# Fitting two helices to the surface of PsiB

A helical face of PsiB, the conjugation system SOS inhibitor of Enterobacteriaceae, offers a strip of phenylalanines and small residues bordered by acidic side chains. A 63-residue minibinder covers this face and nearby loops with two helices.

The target sequence is: MKTEYTPEYLARMTAGDFEECREAGHEFRRDLTHAVMVMLSIPDSWVMNGEYNGEFGGLFPVQVRFAPLHGRFRFALCSPGEISDRWLLLLISADGRSVTCVRDCPQFEPEMFSAALRLAATLDDEGYNLCYILAILTGEGVV

The binder starts as: SKKEKLEAFREQQDRLFEKADEIYDRIEKGEIDEDLADDVENFKDQFQRAHDKFRKFVKSLQQ

Structure prediction before any mutation:
């Protein structure tokens, strides 16, 4: 019975079915972003916000951002995608001009990411400057 | 473990999204026929089943 359909009808039906999958793609990526957020443990005073790209493909499929209350810097955890096949935890200066990768992992490491965020929060609360915080987080100048 | 399950689901999602990109390219090129229609129907089923399993996993993280 499928052979009774015209090519134009099949094209319209196929496009419609695929568009439904594109909308479901947004839900799939939103759910993945939510799962990432649930598995992280962040400081009580920090705000966590998830972003995602539901388009098939894309540079950053999932990105979770973390900001301390006072806004001296923020973090972004980026899932593997077109730019990198690794999870990247980035520290971003308040003006957005300085971006440093402080963790680079081939797999999702929620305990490691959470520990880095909490260490940064502790150093920030103690009044250390950003250069020192970056040195500690990356292991530079710490033995 | 929970992190290993998350990675498995993420990798499955990536494979499904790669398949979707292939289908999109075929539609854009006008290579639409009964084989493509069958592939889209199969993809829709695979995608829905994968997403349903993932939603159950996500709910389990929130308990």
């Amino acid at each position: 019975m499928k052979t009774e359909y015209t090519p134009e009808y099949l094209a319209r039906m196929t496009a419609g079915d695929f568009e439904e999958c594109r909308e479901a793609g947004h839900e799939f990526r939103r759910d993945l972003t939510h799962a990432v957020m649930v598995m992280l443990s962040i400081p009580d005073s920090w705000v966590m916000n998830g972003e995602y790209n539901g388009e098939f493909g894309g540079l950053f499929p999932v990105q979770v951002r973390f900001a301390p209350l006072h806004g001296r810097f923020r973090f972004a955890l980026c899932s593997p995608g077109e730019i990198s096949d690794r999870w990247l935890l980035l520290l971003i200066s308040a003006d957005g001009r300085s971006v440093t990768c402080v963790r680079d992992c081939p797999q999702f490491e929620p305990e490691m990411f959470s520990a880095a965020l909490r260490l940064a929060a502790t150093l920030d609360d103690e009044g250390y400057n950003l250069c020192y915080i970056l040195a500690i987080l990356t292991g530079e100048g710490v033995v | 473990s929970k992190k290993e399950k998350l990675e498995a689901f993420r990798e499955q999602q990536d494979r499904l999204f790669e398949k979707a990109d292939e289908i999109y390219d075929r539609i854009e090129k006008g290579e639409i026929d009964e084989d493509l229609a069958d592939d889209v129907e199969n993809f829709k089923d695979q995608f829905q089943r994968a997403h349903d399993k993932f939603r159950k996993f996500v709910k389990s993280l929130q308990q």

All structures and outcomes here are computed, reflecting a model's judgment of the interface rather than a measurement. Each candidate is built from and compared with the reference, the best design so far. Swapped residues belong to the binder, and the partners they touch belong to the target.

## 1. What does arginine do in place of both Leu6 and Ala20?

On the first helix, Leu6 meets the target's Leu32, Met39 and Phe108, while Ala20 meets Phe18 and Phe56. The candidate ranks far worse and has no reliable placement. Long, charged side chains probably suit these greasy patches poorly.

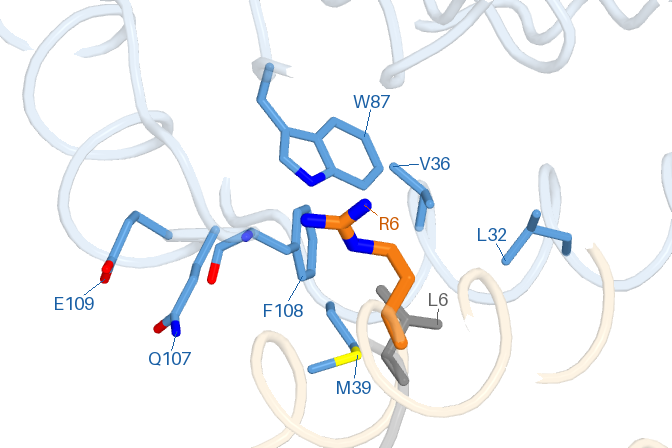
Arginine in place of Leu6, overlaid on the reference near target Leu32, Met39 and Phe108, with the old side chain gray, the new one orange and target residues blue. Here and below, any dashes link polar atoms that lie close in one sampled model; the text goes by what most predictions agree on, which may be fewer bonds.

## 2. How about tryptophan in place of Lys2 and methionine in place of Phe47?

Lys2 grazes target Met39, and Phe47, on the second helix, covers Ala24, Gly25 and Phe28. The pair is predicted to be strongly deleterious, leaving the pose uncertain. A flat ring may cover those small residues better than a flexible chain, though either swap could be responsible.

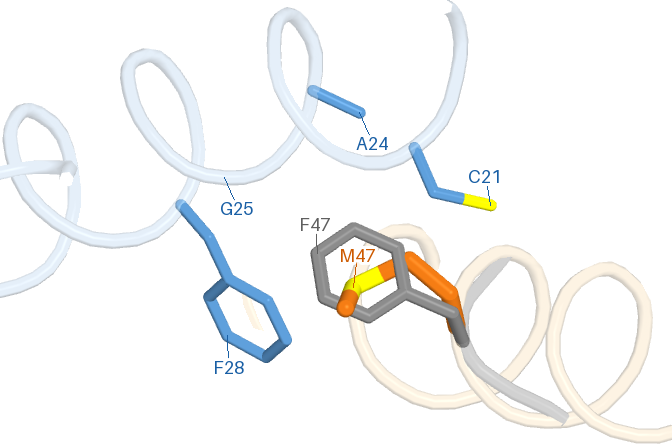
Methionine in place of Phe47, overlaid on the reference near target Ala24, Gly25 and Phe28.

## 3. What follows from histidine in place of Phe17 and valine in place of Ala20?

Phe17 lies against target Gly25, Arg29 and Phe56, and Ala20 against Phe18 and Phe56. This candidate ranks worse, without a dependable pose. A more polar ring and a branched neighbor may disturb the fit around target Phe56.

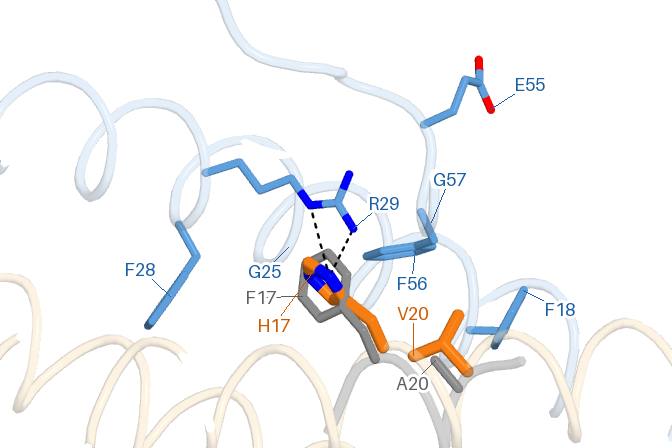
Histidine in place of Phe17 and valine in place of Ala20, near target Phe18, Arg29 and Phe56.

## 4. What about histidine in place of Leu16 and lysine in place of Ala20?

Leu16 only brushes target Phe28, while Ala20 sits against Phe18 and Phe56. The prediction is strongly deleterious, with no clear placement. Every larger residue tried at position 20 accompanies a decline, suggesting limited room, although none is tested alone.

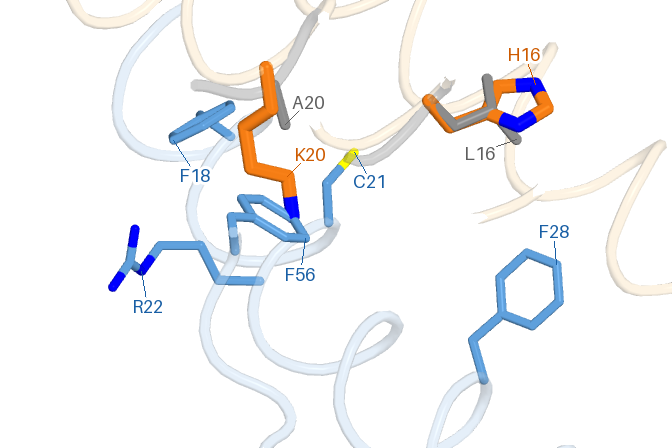
Histidine in place of Leu16 and lysine in place of Ala20, overlaid on the reference near target Phe18, Phe28 and Phe56.

## 5. How do phenylalanine in place of Ile27 and lysine in place of Arg55 fare?

Ile27, late in the first helix, touches target Thr14 and Phe18. Arg55 forms salt bridges with Glu27 and Asp31. The candidate ranks better and becomes the reference.

The new ring meets target Thr14 and Ala15, lysine keeps the Glu27 bridge, and the binder's Lys44 adds packing against Asp17. Broader coverage by the ring may explain the gain, but the swaps cannot be separated.

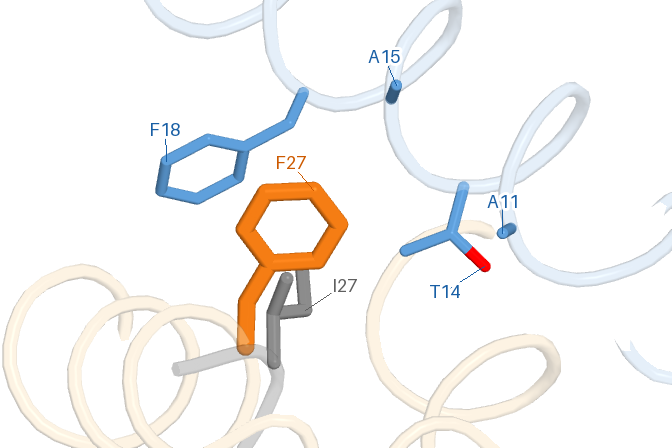
Phenylalanine in place of Ile27, near target Thr14, Ala15 and Phe18.

## 6. What happens with phenylalanine in place of His51 and glutamine in place of Leu61?

His51 touches target Glu27 and Phe28 and hydrogen-bonds to Asp31. Near the binder's end, Leu61 covers Ala35 and Met39. The result ranks far worse and cannot be placed with confidence. The larger ring may crowd its site, or polar glutamine may cover the nonpolar patch poorly.

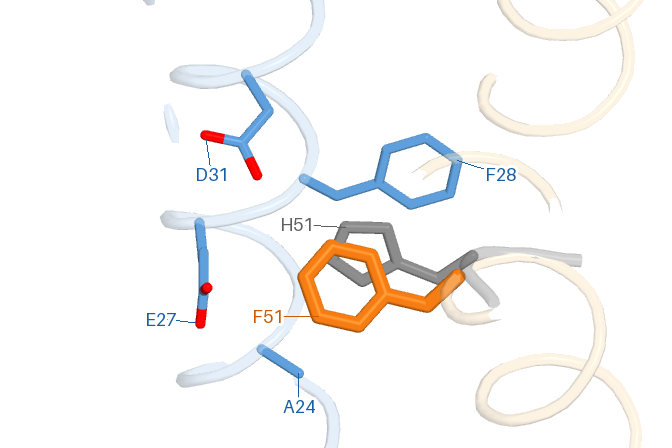
Phenylalanine in place of His51, near target Glu27, Phe28 and Asp31.

## 7. What about histidine in place of Ala37 and valine in place of His51?

Ala37, early in the second helix, skims target Leu10, Met13 and Thr14, while His51 meets Glu27, Phe28 and Asp31. These swaps are predicted to be beneficial, and both carry forward.

His37 rests against target Leu10, and Val51 against Ala24, Glu27 and Phe28. The binder's Leu16, Phe47 and Lys55 also gain packing contacts. A closer fit plausibly outweighs the hydrogen bonds lost between position 51 and target Asp31 and between binder Gln62 and target His34.

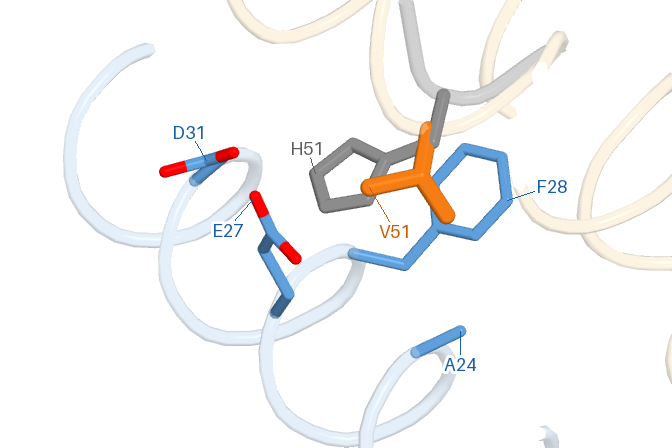
Valine in place of His51, near target Ala24, Glu27, Phe28 and Asp31.

## 8. Where do leucine in place of Gln13 and valine in place of Leu61 lead?

Gln13 lies along target Phe28 and Arg29, and Leu61 reaches Ala35 and Met39. The candidate ranks far worse, its pose unresolved. Leucine cannot hydrogen-bond through its side chain beside the arginine, and valine may be too short for its patch. Either could matter.

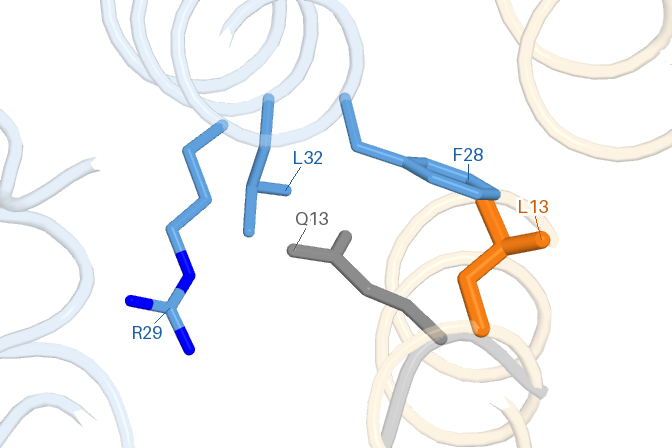
Leucine in place of Gln13, overlaid on the reference near target Phe28, Arg29 and Leu32.

## 9. How about phenylalanine in place of Arg10 and histidine in place of Val51?

Arg10, on the first helix, contacts target Leu32, Pro80 and Trp87, while Val51 contacts Ala24, Glu27 and Phe28. A strongly deleterious effect is predicted, with no trustworthy pose. A rigid ring may not reproduce arginine's fit beside tryptophan, and restoring histidine may add to the cost.

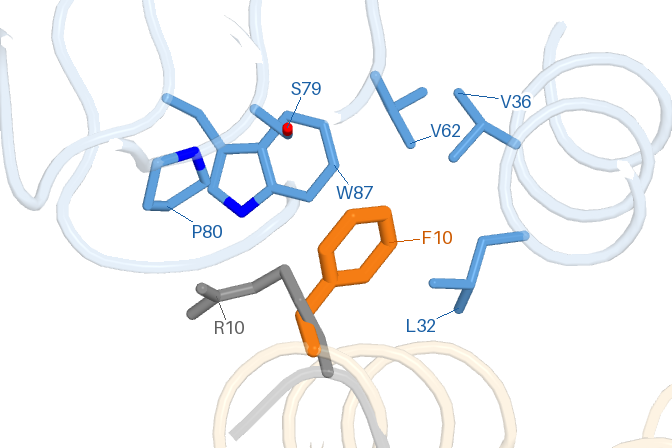
Phenylalanine in place of Arg10, near target Leu32, Pro80 and Trp87.

## 10. What happens with leucine in place of Ile23 and lysine in place of Glu41?

Ile23 touches target Phe18, and Glu41 sits at the fringe of Asp17. The pair ranks better, making this the new reference.

Leu23 keeps the Phe18 contact, Lys41 remains marginal, and the binder's Val40 loses contact with Asp17. The contacts do not explain the gain, though a positive charge near acidic Asp17 might help.

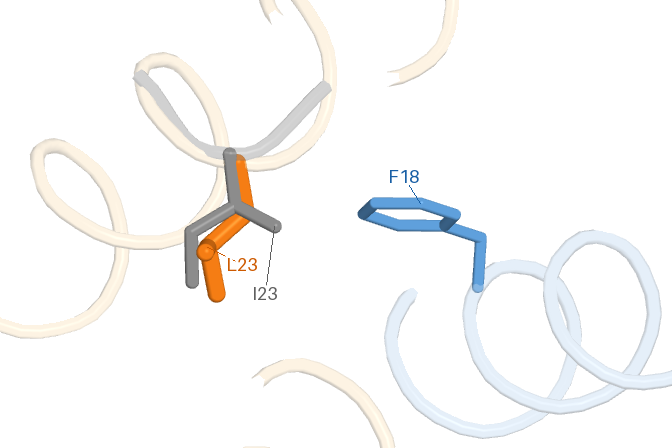
Leucine in place of Ile23, beside target Phe18.

## 11. What does tyrosine do in place of both Leu6 and Arg10?

Leu6 now meets target Leu32, Ala35 and Phe108, and Arg10 meets Leu32, Pro80 and Trp87. The swaps are predicted to be strongly deleterious, and the placement is unreliable. Two bulky rings one turn apart may overcrowd the area around Leu32.

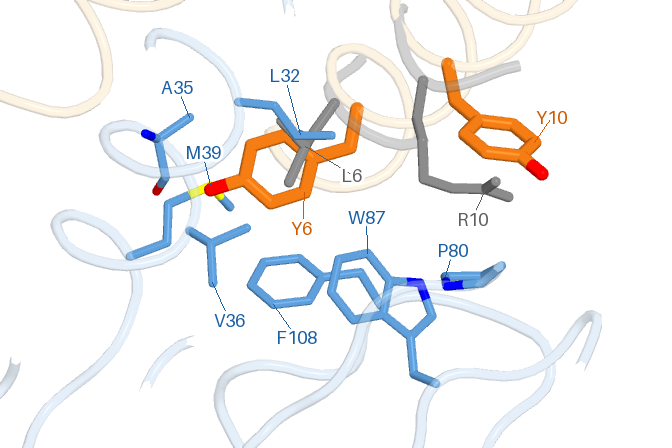
Tyrosines in place of Leu6 and Arg10, overlaid on the reference near target Leu32, Trp87 and Phe108.

## 12. How do glutamate in place of Asp35 and histidine in place of Val51 fare?

Asp35 has no lasting partner, while Val51 touches target Ala24, Glu27 and Phe28. This candidate ranks worse.

Glu35 also finds no steady partner. His51 regains the Asp31 hydrogen bond but loses Ala24. The binder's Lys55 and Val58 lose their contacts with Asp31, and its Phe47 loses Cys21, although Leu6 gains Met39. Compact valine probably lets the second helix settle closer, but the swap at 35 may contribute.

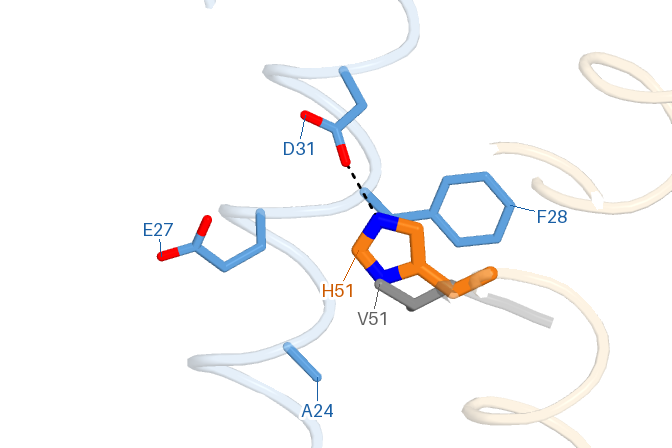
Histidine in place of Val51, near target Ala24, Glu27, Phe28 and Asp31.

## 13. What follows from tyrosine in place of Arg10 and histidine in place of Val51?

Arg10 lies by target Pro80 and Trp87, and Val51 by Ala24 and Phe28. The ranking is far worse, with no settled pose. The previous candidate also carries His51 and falls less, which points toward the loss of arginine as an added cost.

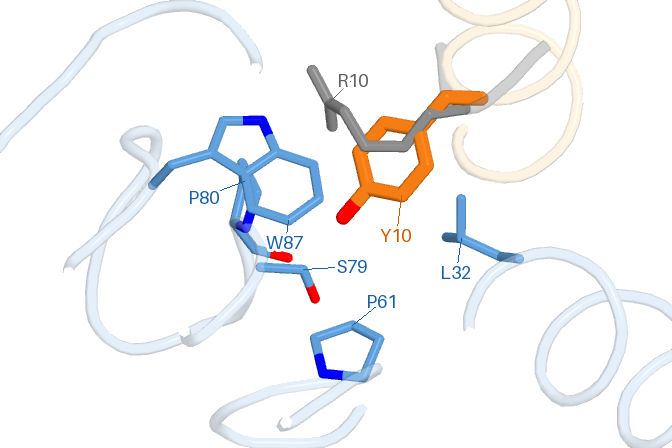
Tyrosine in place of Arg10, overlaid on the reference near target Leu32, Pro80 and Trp87.

## 14. What about aspartate in place of Asn42 and glutamate in place of Gln48?

On the second helix, Asn42 has no consistent partner and Gln48 hydrogen-bonds to target Glu20. Together the swaps are predicted to be strongly deleterious, leaving the new contacts uncertain. They remove a hydrogen-bond donor for Glu20 and add negative charge that the acidic border probably repels.

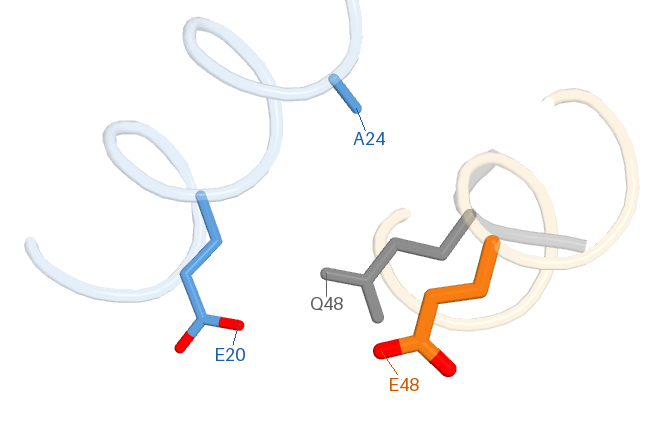
Glutamate in place of Gln48, overlaid on the reference near target Glu20 and Ala24.

## 15. Where do phenylalanine in place of Arg10 and tyrosine in place of Val51 lead?

Arg10 reaches target Leu32, Pro80 and Trp87, while Val51 tucks against Ala24, Glu27 and Phe28. The candidate ranks far worse and lacks a convincing placement. Beyond any cost of losing arginine, tyrosine may be too large for valine's site.

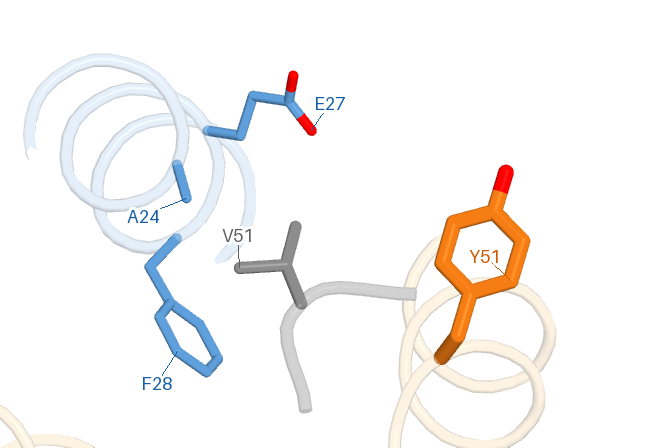
Tyrosine in place of Val51, overlaid on the reference near target Ala24, Glu27 and Phe28.

## 16. How about isoleucine in place of Arg10 and methionine in place of Gln48?

Arg10 rests against target Leu32, Pro80 and Trp87, and Gln48 bonds to Glu20. The prediction is strongly deleterious, with the pose in doubt. Isoleucine lacks arginine's reach and charge, and methionine cannot donate glutamine's hydrogen bond, so both may contribute.

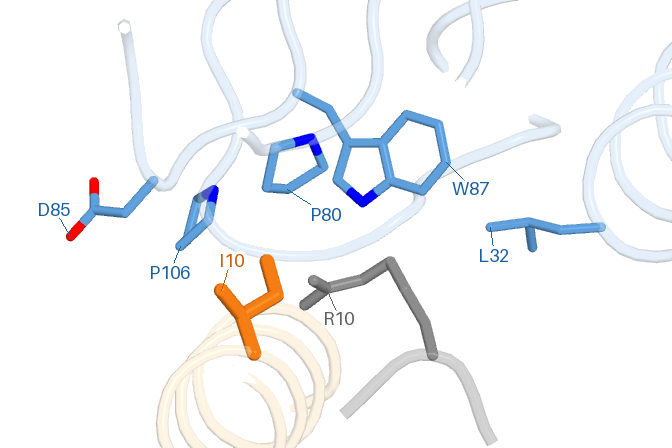
Isoleucine in place of Arg10, overlaid on the reference near target Leu32, Pro80 and Trp87.

## 17. What happens with valine in place of Leu23 and alanine in place of Glu34?

On either side of the binder's loop, Leu23 touches target Phe18 and Glu34 touches Leu10. This pair ranks far worse, and no dependable pose emerges. The shorter side chains may leave this end of the interface underfilled.

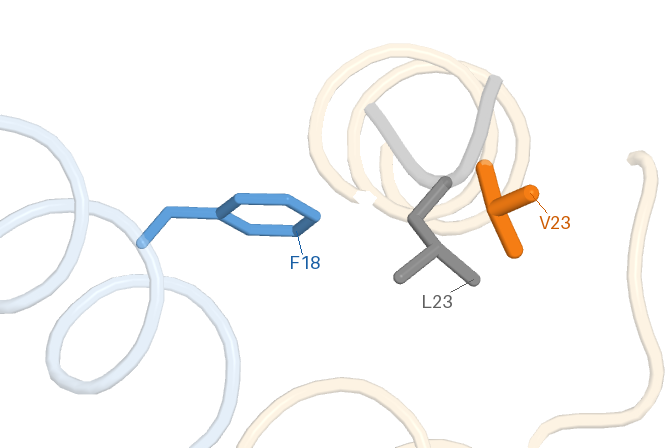
Valine in place of Leu23, overlaid on the reference beside target Phe18.

## What does PsiB want from a binder?

Candidate 10 is the best design, ranking far better than the start with a confidently predicted interface. It carries Leu23, Phe27, His37, Lys41, Val51 and Lys55.

Its sequence is: SKKEKLEAFREQQDRLFEKADELYDRFEKGEIDEDLHDDVKNFKDQFQRAVDKFKKFVKSLQQ

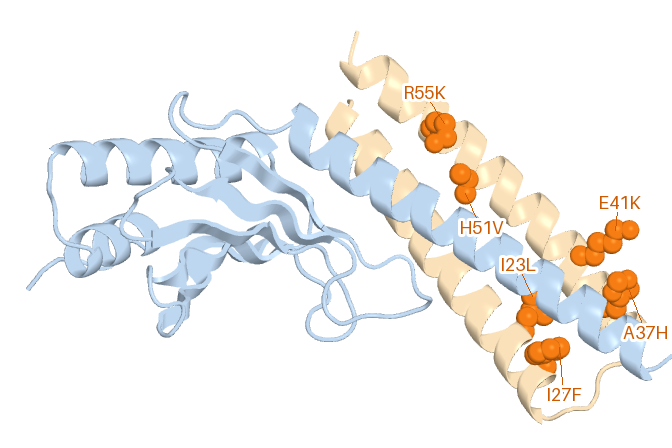
The final complex, with the target pale blue, the binder pale orange and side chains that differ from the start as orange spheres.

The predictions favor a nonpolar core in which the binder's Phe17, Phe43, Phe47 and Phe54 cover the target from Cys21 to Leu32. At one end, they favor leucines at binder positions 6 and 61, with Arg10 and the hydrogen-bonding Glu7 beside target Trp87. At the other, they favor leucine at 23 and aromatic rings at 24 and 27 around target Phe18. Small side chains appear to suit the tight spots, with alanine at binder position 20 and valine at 51.

Along the acidic border, the preferred partners are positive or donate hydrogen bonds. Binder Lys44 pairs with target Asp17 and Glu20, Gln48 with Glu20, and Lys55 with Asp31.

Because the swaps come in pairs, each single-position lesson is an inference. With that limit, the predictions argue against replacing the binder's Arg10, enlarging positions 6, 20 or 51, shortening the leucines at 23 or 61, and adding negative charge opposite target Glu20.